The target was a hemerythrin-like domain-containing protein from Hyphomonadaceae, with this sequence: MIALLETLELEHVAILNTLKAARMAGVHTEAGRELLVNARALIMEHLRKEDEFVYTRMHDDPEAGAVSDQFCDEMRGLAPVLNTFFDKYETSEHASEFSGELGRLLGILQKRITREEFLLYPTVRKAQTAA

The site lay across its helices, where acidic and basic side chains were interspersed with a few hydrophobic ones. The binder was an antibody Fv, numbered here sequentially along each chain, and its heavy and light chains began as: VH: EVQLQQSGPELVQPGASVKISCKTSGYTFTSLGIHWVKQSHGKSLEWIGGIDPLRGSASYKQSFKDKATLTVDKSSSTAYMELNSLTSEDSAVYYCATNSFDYWGQGTLVTVSA VL: DILLTQSPAILSVSPGERVSFSCRASQSVMEALHWFQQRINGSPRLLIEYADILASGIPSRFSGSGSGTDFTLTINSVESEDIADYYCQQNLKYPYTFGSGTKLEIK

Folding the sequences together gives this model.
């Protein structure tokens, strides 16, 4: 669990940096579209690991369960937003909208990541040391 | 287009139960949590609880744990809230919303007559 | 439970004026504070997510600021269609809570 949380924190950095690089490159470029494909893969694998190894394991914990369930619910709401965004920007058709929409998404992701690292992950770490 | 369509107004007697439906469309039902909100006449909004439609697990505000029951029917993409043992204090408009509160149902008026 | 206190209860302004709505939390909600508009006979409408992020389709005259316990919604230049009740809401943790609301009236 502790090593998993460290991995998840590193993935947060990789996800944000890959999305920022995609924003800089733009979807009018092949490099920008490839960076979006890479970011999508990183995010989906990250969410899968949280679901399988954090939320599922913490569900029955008397203290961490409630916090974990809340984050699980919120994460399920985020996934469709991300998939809609990635689907829209598979091509350069909407390139003029890309930088603005990604900027808004990055703001949301950063704030959710901050909540995970300062609320969810410390709660899970505490539950692991108490066991 | 994401839409949440709630069942129509209810006029009920004290002590009865009511079951409000929230039929969703325009997205994969199991991908978004459904939350329920009470708005008493001329008053603020009050969160009742939320349900994860994939797991079927619900979370409730403590004051609603014995009042409300949240369920889902995956086959019809519909969430339900049942309110039991109704009193005049339960007369309100009840909303369903997606878990980020960016999509709301139209509201269901419940009136508990004396 | 996290209490959200909105002030004032009523704001009465002329079209074109700048108006600000206050929301104070009983404990830090970090940036997990959101703003809603509710017109008469309407459902709540999301305006601002996470203190300062404008929701999709919301006019740029709306903005939000704050973190921790002290939050502000601002309408830069009020329009007649902005007549509504305005609510803050926190989703830092369960139970989610809403403020009591501020009614905006146009003179």
């Amino acid at each position: 669990m502790i090593a998993l949380l460290e991995t998840l924190e590193l993935e947060h950095v990789a996800i944000l940096n890959t999305l920022k690089a995609a924003r800089m490159a733009g979807v009018h470029t092949e490099a920008g579209r490839e960076l979006l494909v890479n970011a999508r893969a990183l995010i989906m694998e990250h969410l899968r690991k949280e679901d399988e190894f954090v939320y599922t394991r913490m569900h029955d914990d008397p203290e961490a369960g409630a916090v974990s369930d809340q984050f699980c619910d919120e994460m399920r709401g985020l996934a469709p937003v991300l998939n809609t965004f990635f689907d829209k920007y598979e091509t350069s058709e909407h390139a003029s909208e890309f930088s603005g929409e990604l900027g808004r998404l990055l703001g949301i992701l950063q704030k959710r990541i901050t909540r995970e690292e300062f609320l969810l992950y410390p709660t899970v770490r505490k539950a692991q040391t108490a066991a | 287009e994401v839409q949440l369509q709630q069942s129509g107004p209810e006029l009920v007697q004290p002590g009865a139960s009511v079951k409000i439906s929230c039929k969703t469309s325009g997205y994969t039902f199991t991908s978004l949590g459904i939350h329920w909100v009470k708005q008493s006449h001329g008053k603020s909004l009050e969160w009742i609880g939320g349900i994860d439609p994939l797991r079927g697990s619900a979370s409730y505000k403590q004051s609603f744990k014995d009042k409300a029951t949240l369920t889902v029917d995956k086959s019809s993409s519909t969430a339900y809230m049942e309110l039991n043992s109704l009193t005049s204090e339960d007369s309100a408009v009840y909303y369903c919303a997606t878990n980020s509160f960016d999509y709301w149902g139209q509201g269901t008026l419940v009136t508990v007559s004396a | 439970d996290i209490l959200l206190t909105q002030s004032p209860a009523i704001l009465s302004v002329s079209p074109g004026e700048r108006v600000s709505f206050s929301c104070r939390a009983s404990q830090s909600v970090m940036e997990a504070l959101h703003w809603f508009q509710q017109r008469i006979n309407g459902s709540p409408r999301l305006l601002i997510e996470y203190a300062d992020i404008l929701a999709s389709g919301i006019p740029s005259r709306f903005s939000g600021s704050g973190s921790g316990t002290d939050f502000t919604l601002t309408i830069n230049s009020v329009e007649s269609e902005d007549i509504a009740d305005y609510y803050c809401q926190q989703n830092l943790k369960y139970p989610y809570t809403f403020g009591s609301g501020t009614k905006l009236e146009i003179k």

Every structure and change in binding came from a model's assessment of the interface, not from measurement. Each variant was built on, and compared with, the best design so far, called the reference.

The first variant changed light L to N at position 92, in CDR-L3, and predicted binding was reduced. The leucine had rested against target L119 while its backbone hydrogen-bonded to target Q70 and R115. The variant could not be placed reliably, but asparagine retains those backbone groups, so the loss probably came from giving L119 a polar neighbour.

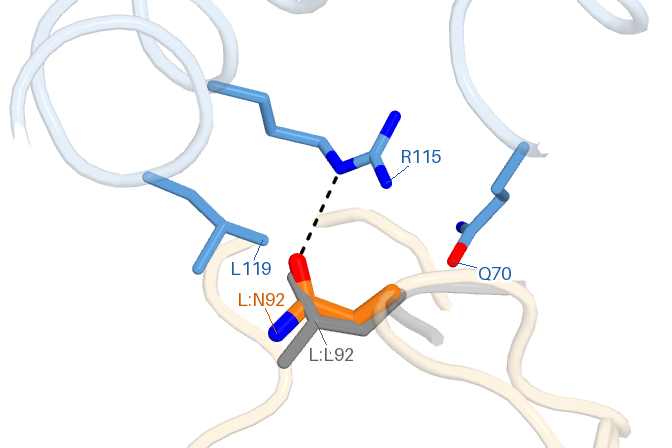
Light L to N at position 92, with the old side chain in gray, the new one in orange, and target Q70, R115 and L119 in blue. The close-ups each come from a single predicted structure, whose polar contacts are dashed; the text follows the consensus of the predictions, so the two can differ.

Heavy R to F at position 55, in CDR-H2, gave a predicted loss. The arginine had formed a salt bridge with target D51, although it also sat near the positive charge of target R76. Phenylalanine's placement was uncertain, but it would remove both attraction and repulsion, suggesting that the salt bridge was worth more than the repulsion cost.

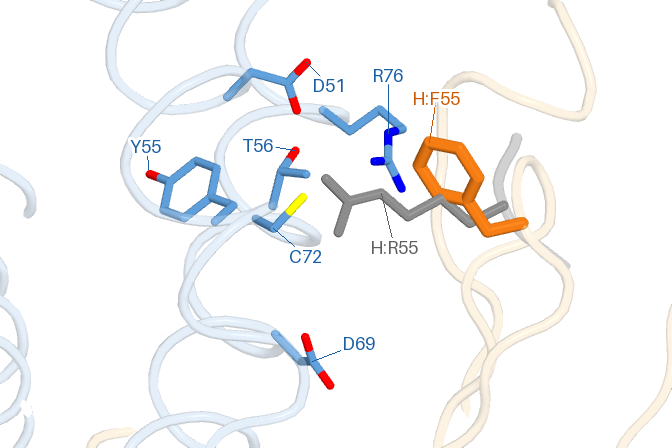
Heavy R to F at position 55, among target residues including D51, T56 and R76.

With heavy N to Q at position 99, in CDR-H3, computed binding went down. The asparagine had lain against target D73 and hydrogen-bonded to its backbone. No dependable pose emerged for glutamine, whose extra methylene may have carried the same amide out of register.

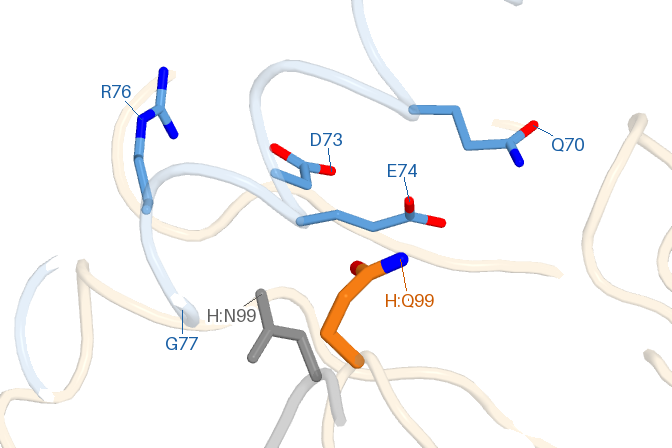
Heavy N to Q at position 99, with target Q70, D73, E74, R76 and G77.

Changing heavy N to D at position 99 also reduced predicted binding, leaving the new contacts unresolved. Aspartate matches asparagine in size, but its charged side chain cannot donate a hydrogen bond and would face the acidic target D73 and E74. Size alone was apparently not enough.

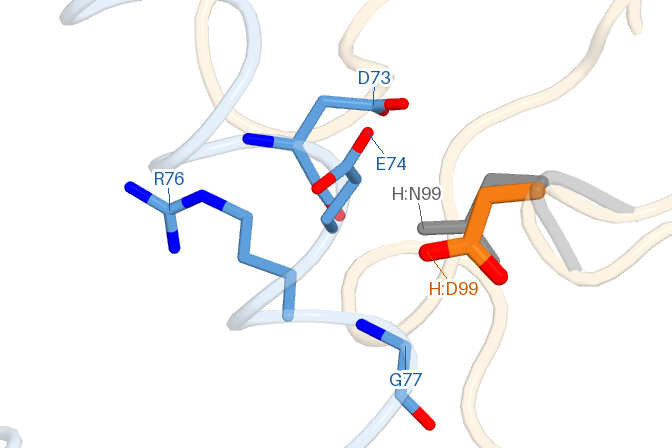
Heavy N to D at position 99, overlaid on the reference pose beside target D73, E74, R76 and G77.

The next variant combined heavy N to K at position 99 with light K to Y at position 93, and the result was a predicted loss. Light K93, in CDR-L3, had only grazed target Q70, whereas heavy N99 had held the backbone of target D73. Neither replacement was placed with confidence, and their effects could not be separated, though the result fitted a preference for a short, neutral amide at heavy 99.

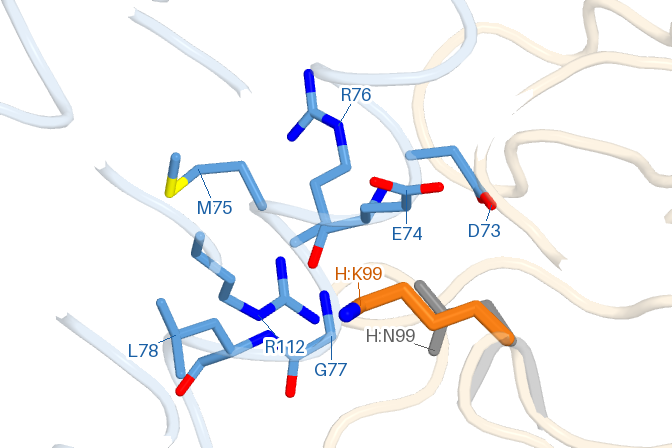
Heavy N to K at position 99, overlaid on the reference pose among target residues including D73, E74 and R112.

Light D to Q at position 52, in CDR-L2, lowered computed binding. The aspartate had paired with target K111 in a salt bridge. The variant's geometry was unclear, but a neutral amide cannot supply that charge pairing, which plausibly explained the loss.

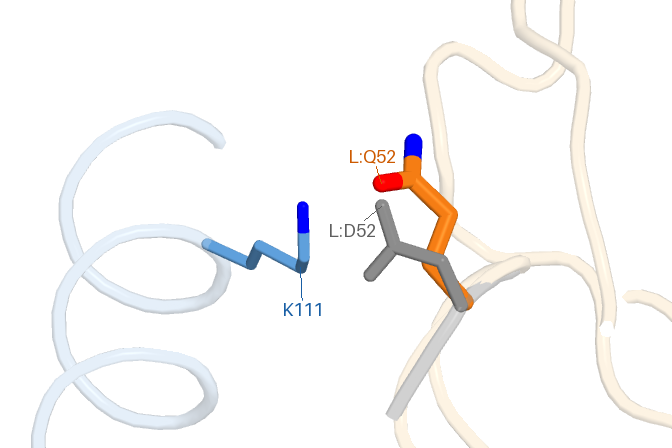
Light D to Q at position 52, beside target K111.

Heavy G to F at position 33, in CDR-H1, improved predicted binding, and this variant became the reference. Glycine had scarcely reached target D73, while the phenyl ring lay against target C72, D73 and R76, probably filling an empty space. Elsewhere, heavy N99 gained a hydrogen bond to target D73, and light Y50 gained packing and a hydrogen bond with target E74. Light Y96 lost its hydrogen bond to that glutamate, and the backbones of light N91 and L92 lost theirs to target R115.

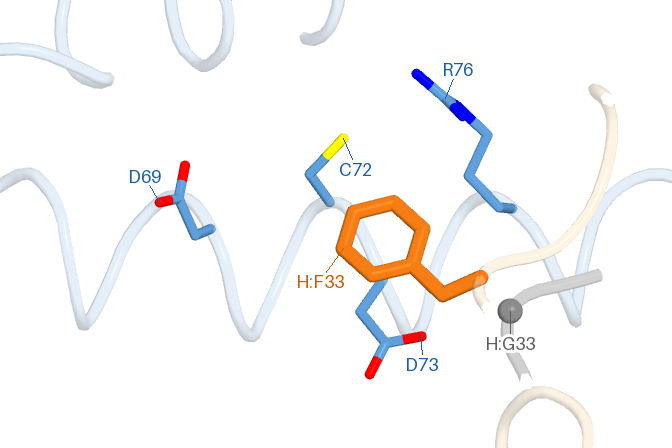
Heavy G to F at position 33, with target D69, C72, D73 and R76.

Heavy F to L at position 33 produced a large predicted loss, and no trustworthy pose. Leucine is hydrophobic too, but it is smaller and lacks a flat face, so it probably could not cover target C72, D73 and R76 as the ring had.

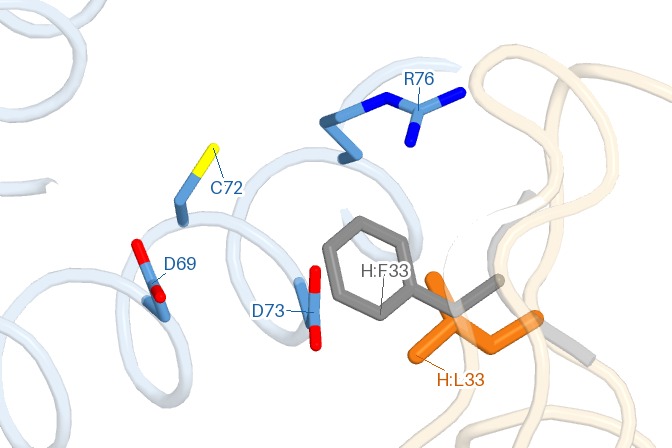
Heavy F to L at position 33, with target D69, C72, D73 and R76.

When heavy F to Y at position 33 was paired with light I to F at position 53, computed binding fell sharply. Light I53, in CDR-L2, had nestled against target G107, I108 and K111, and neither new residue could be located reliably. The added hydroxyl may have crowded the space around target C72 and D73, or the light-chain ring may have been too bulky for its helix surface. Neither mutation was tested alone.

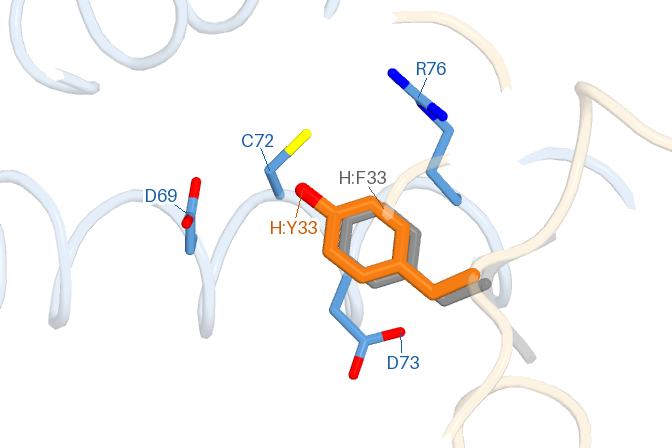
Heavy F to Y at position 33, with target D69, C72, D73 and R76.

Heavy S to R at position 31, in CDR-H1, reduced predicted binding. Serine had made only glancing contact with target R76, and arginine reached over to pack against target P80. That added contact did not explain the loss, though bringing another positive charge near R76 may have contributed.

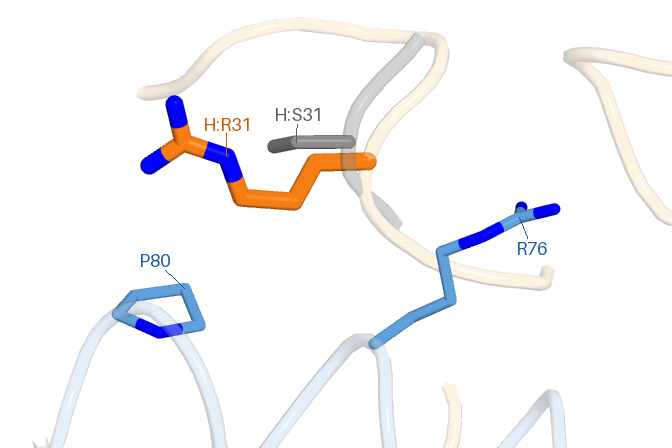
Heavy S to R at position 31, with target R76 and P80.

After the mutation of heavy L to E at position 54, in CDR-H2, predicted binding was greatly reduced. Leucine had leaned on target R76. Glutamate might in principle pair with that arginine, but no convincing arrangement appeared. Since heavy D52 already supplied a salt bridge to R76, a second acid may have crowded like charges while sacrificing nonpolar cover.

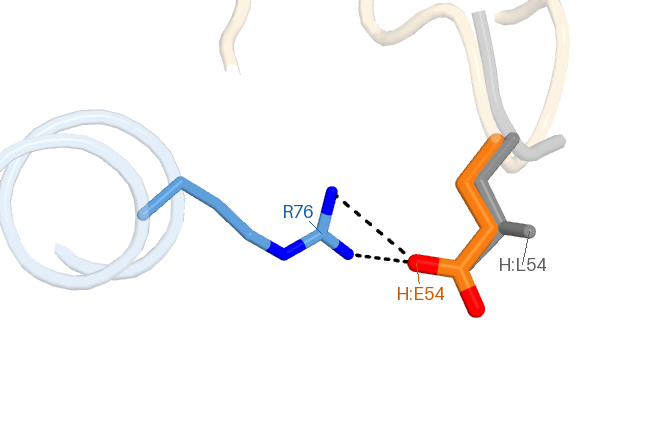
Heavy L to E at position 54, beside target R76.

Heavy S to Q at position 100 together with light M to F at position 30 gave a predicted gain, and both were carried into the reference. In CDR-H3, serine had made no consistent target contact, whereas glutamine reached target E74. In CDR-L1, methionine had touched target T114 and R115, whereas phenylalanine met target R115, F118 and L119, a largely hydrophobic patch suited to a ring. Light Y50 also traded packing against target R115 for I108, and heavy N99 lost the additional hydrogen bond to target D73. Either mutation, or both, could have supplied the gain.

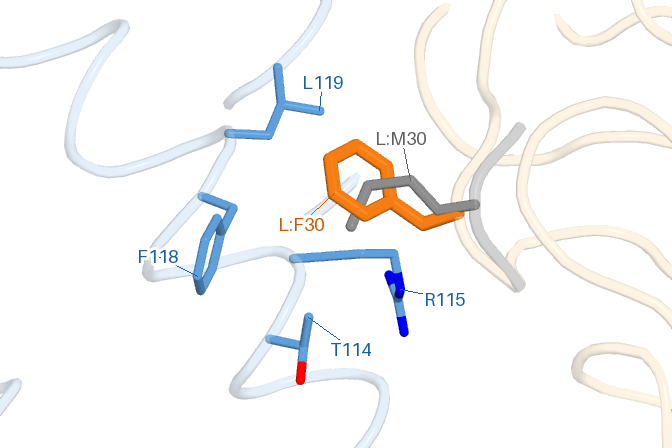
Light M to F at position 30, with target T114, R115, F118 and L119.

Heavy F to I at position 33 sent computed binding far down. The ring's contacts with target C72, D73 and R76 gave way to an uncertain pose. With glycine, leucine and isoleucine all faring worse than phenylalanine, this spot seemed to need a broad, flat side chain rather than hydrophobicity alone.

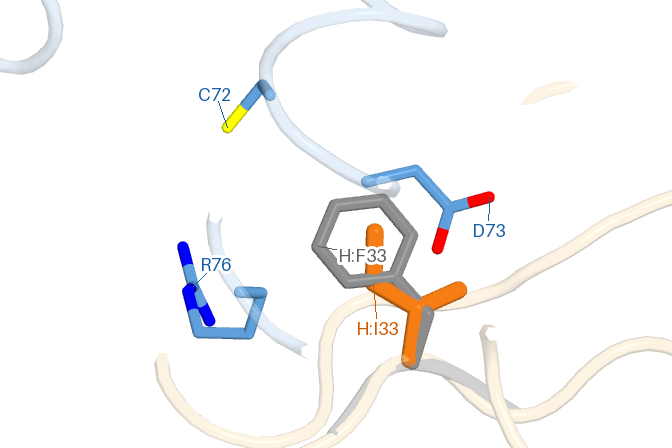
Heavy F to I at position 33, overlaid on the reference pose with target C72, D73 and R76.

Heavy Q to Y at position 100, combined with light F to M at position 30, brought a large predicted loss. The variant replaced the glutamine beside target E74 and the ring on target R115, F118 and L119, and its own contacts could not be established. Tyrosine may have been too bulky, or the restored methionine may have covered the patch less well. Because both positions changed again, their contributions stayed entangled.

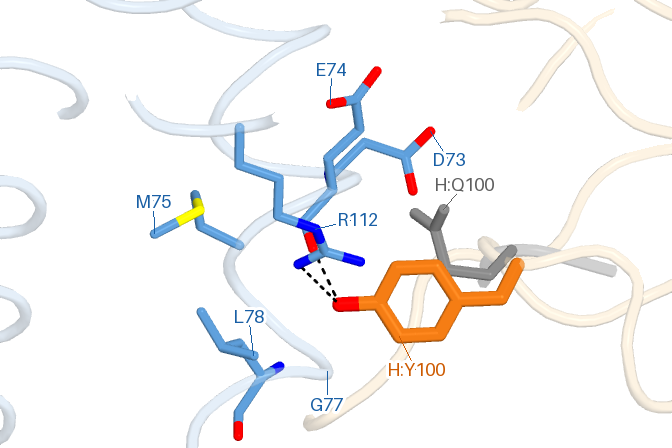
Heavy Q to Y at position 100, among target residues including E74, G77 and R112.

With heavy F to Y at position 29, in CDR-H1, computed binding went up, and the variant became the reference. Neither ring made lasting contact with the target. Nearby, the backbone of heavy S31 gained a hydrogen bond to target R76, while across the interface light I53 lost contact with target G107. The hydroxyl may have shifted the loop, but no direct contact accounted for the gain.

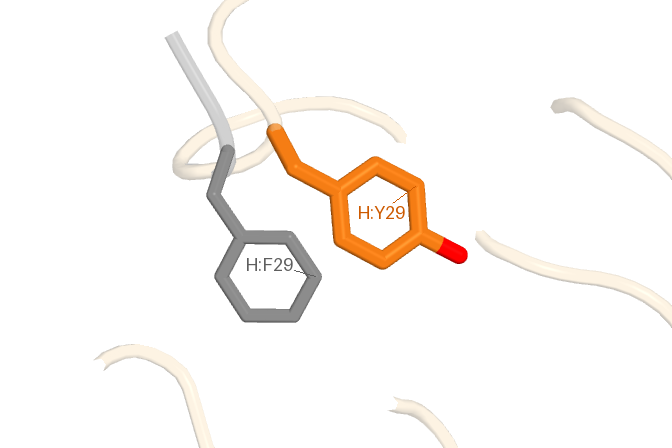
Heavy F to Y at position 29, with no target residue close enough to be drawn.

Light E to Q at position 31, in CDR-L1, left predicted binding essentially unchanged, so the reference was kept. Both side chains lay against target K111, suggesting that packing mattered more than charge here. Heavy Y29 picked up a contact with target P80, without evident benefit.

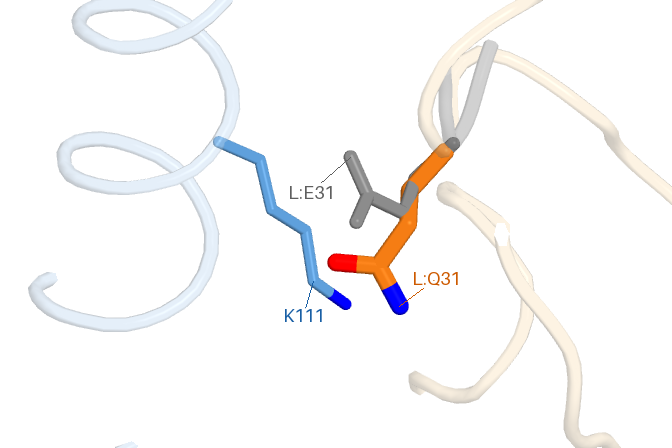
Light E to Q at position 31, beside target K111.

For light Y to H at position 50, in CDR-L2, computed binding stayed about level, and the mutation was not adopted. Histidine preserved the backbone hydrogen bond to target K111 but lost tyrosine's packing and hydrogen bond with target E74. Those side-chain contacts therefore appeared dispensable.

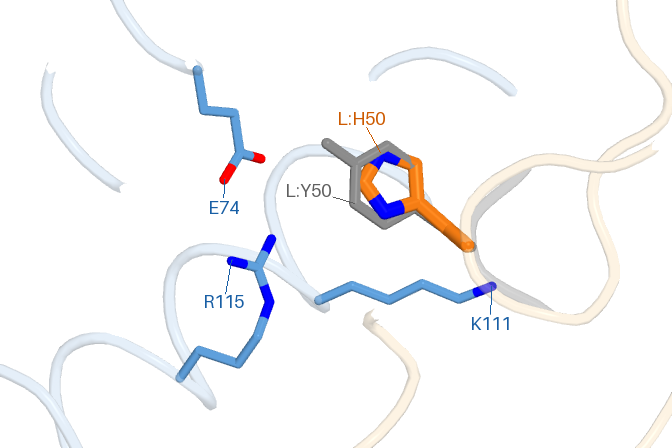
Light Y to H at position 50, with target E74, K111 and R115.

The best design carried heavy F to Y at position 29, G to F at position 33 and S to Q at position 100, plus light M to F at position 30. Its predicted binding was greatly improved over the start, although its modelled interface was only moderately confident. Its chains were: VH: EVQLQQSGPELVQPGASVKISCKTSGYTYTSLFIHWVKQSHGKSLEWIGGIDPLRGSASYKQSFKDKATLTVDKSSSTAYMELNSLTSEDSAVYYCATNQFDYWGQGTLVTVSA VL: DILLTQSPAILSVSPGERVSFSCRASQSVFEALHWFQQRINGSPRLLIEYADILASGIPSRFSGSGSGTDFTLTINSVESEDIADYYCQQNLKYPYTFGSGTKLEIK

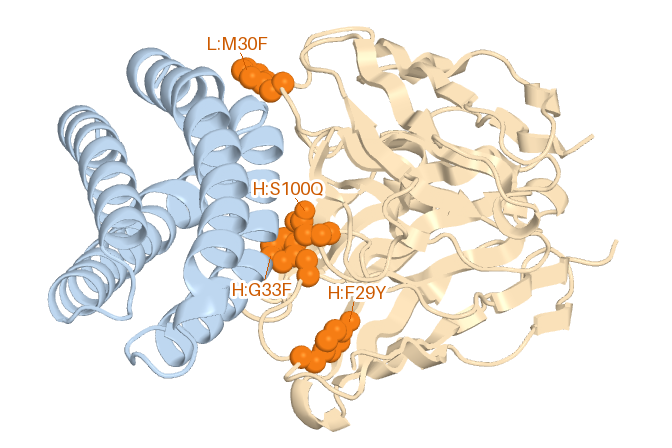
The whole final complex, with the target in pale blue, the binder in pale orange and the side chains that differ from the start as orange spheres.

Overall, the predictions favored close coverage of the target helix around C72, D73 and R76. The clearest preference was phenylalanine at heavy 33, supported by nonpolar leucine at heavy 54, a short amide at heavy 99 for the backbone of target D73, and tyrosine at heavy 29, which seemed to act indirectly. Glutamine at heavy 100 beside target E74 and phenylalanine at light 30, which ended up against target T114, R115 and F118, were favored as a pair. Leucine at light 92 covered the neighbouring target L119.

The predictions also favored keeping the salt bridges from heavy R55 to target D51 and from light D52 to target K111. Those from heavy D52 to target R76 and from light E49 to target R104 persisted but were never tested. Light 31 tolerated glutamine and light 50 tolerated histidine. The changes to avoid, on this computed evidence, were branched aliphatic residues at heavy 33, a longer or acidic side chain at heavy 99, arginine at heavy 31, neutralizing the tested salt bridges, and trading the leucines at heavy 54 or light 92 for polar residues, even where an opposite charge lay close by.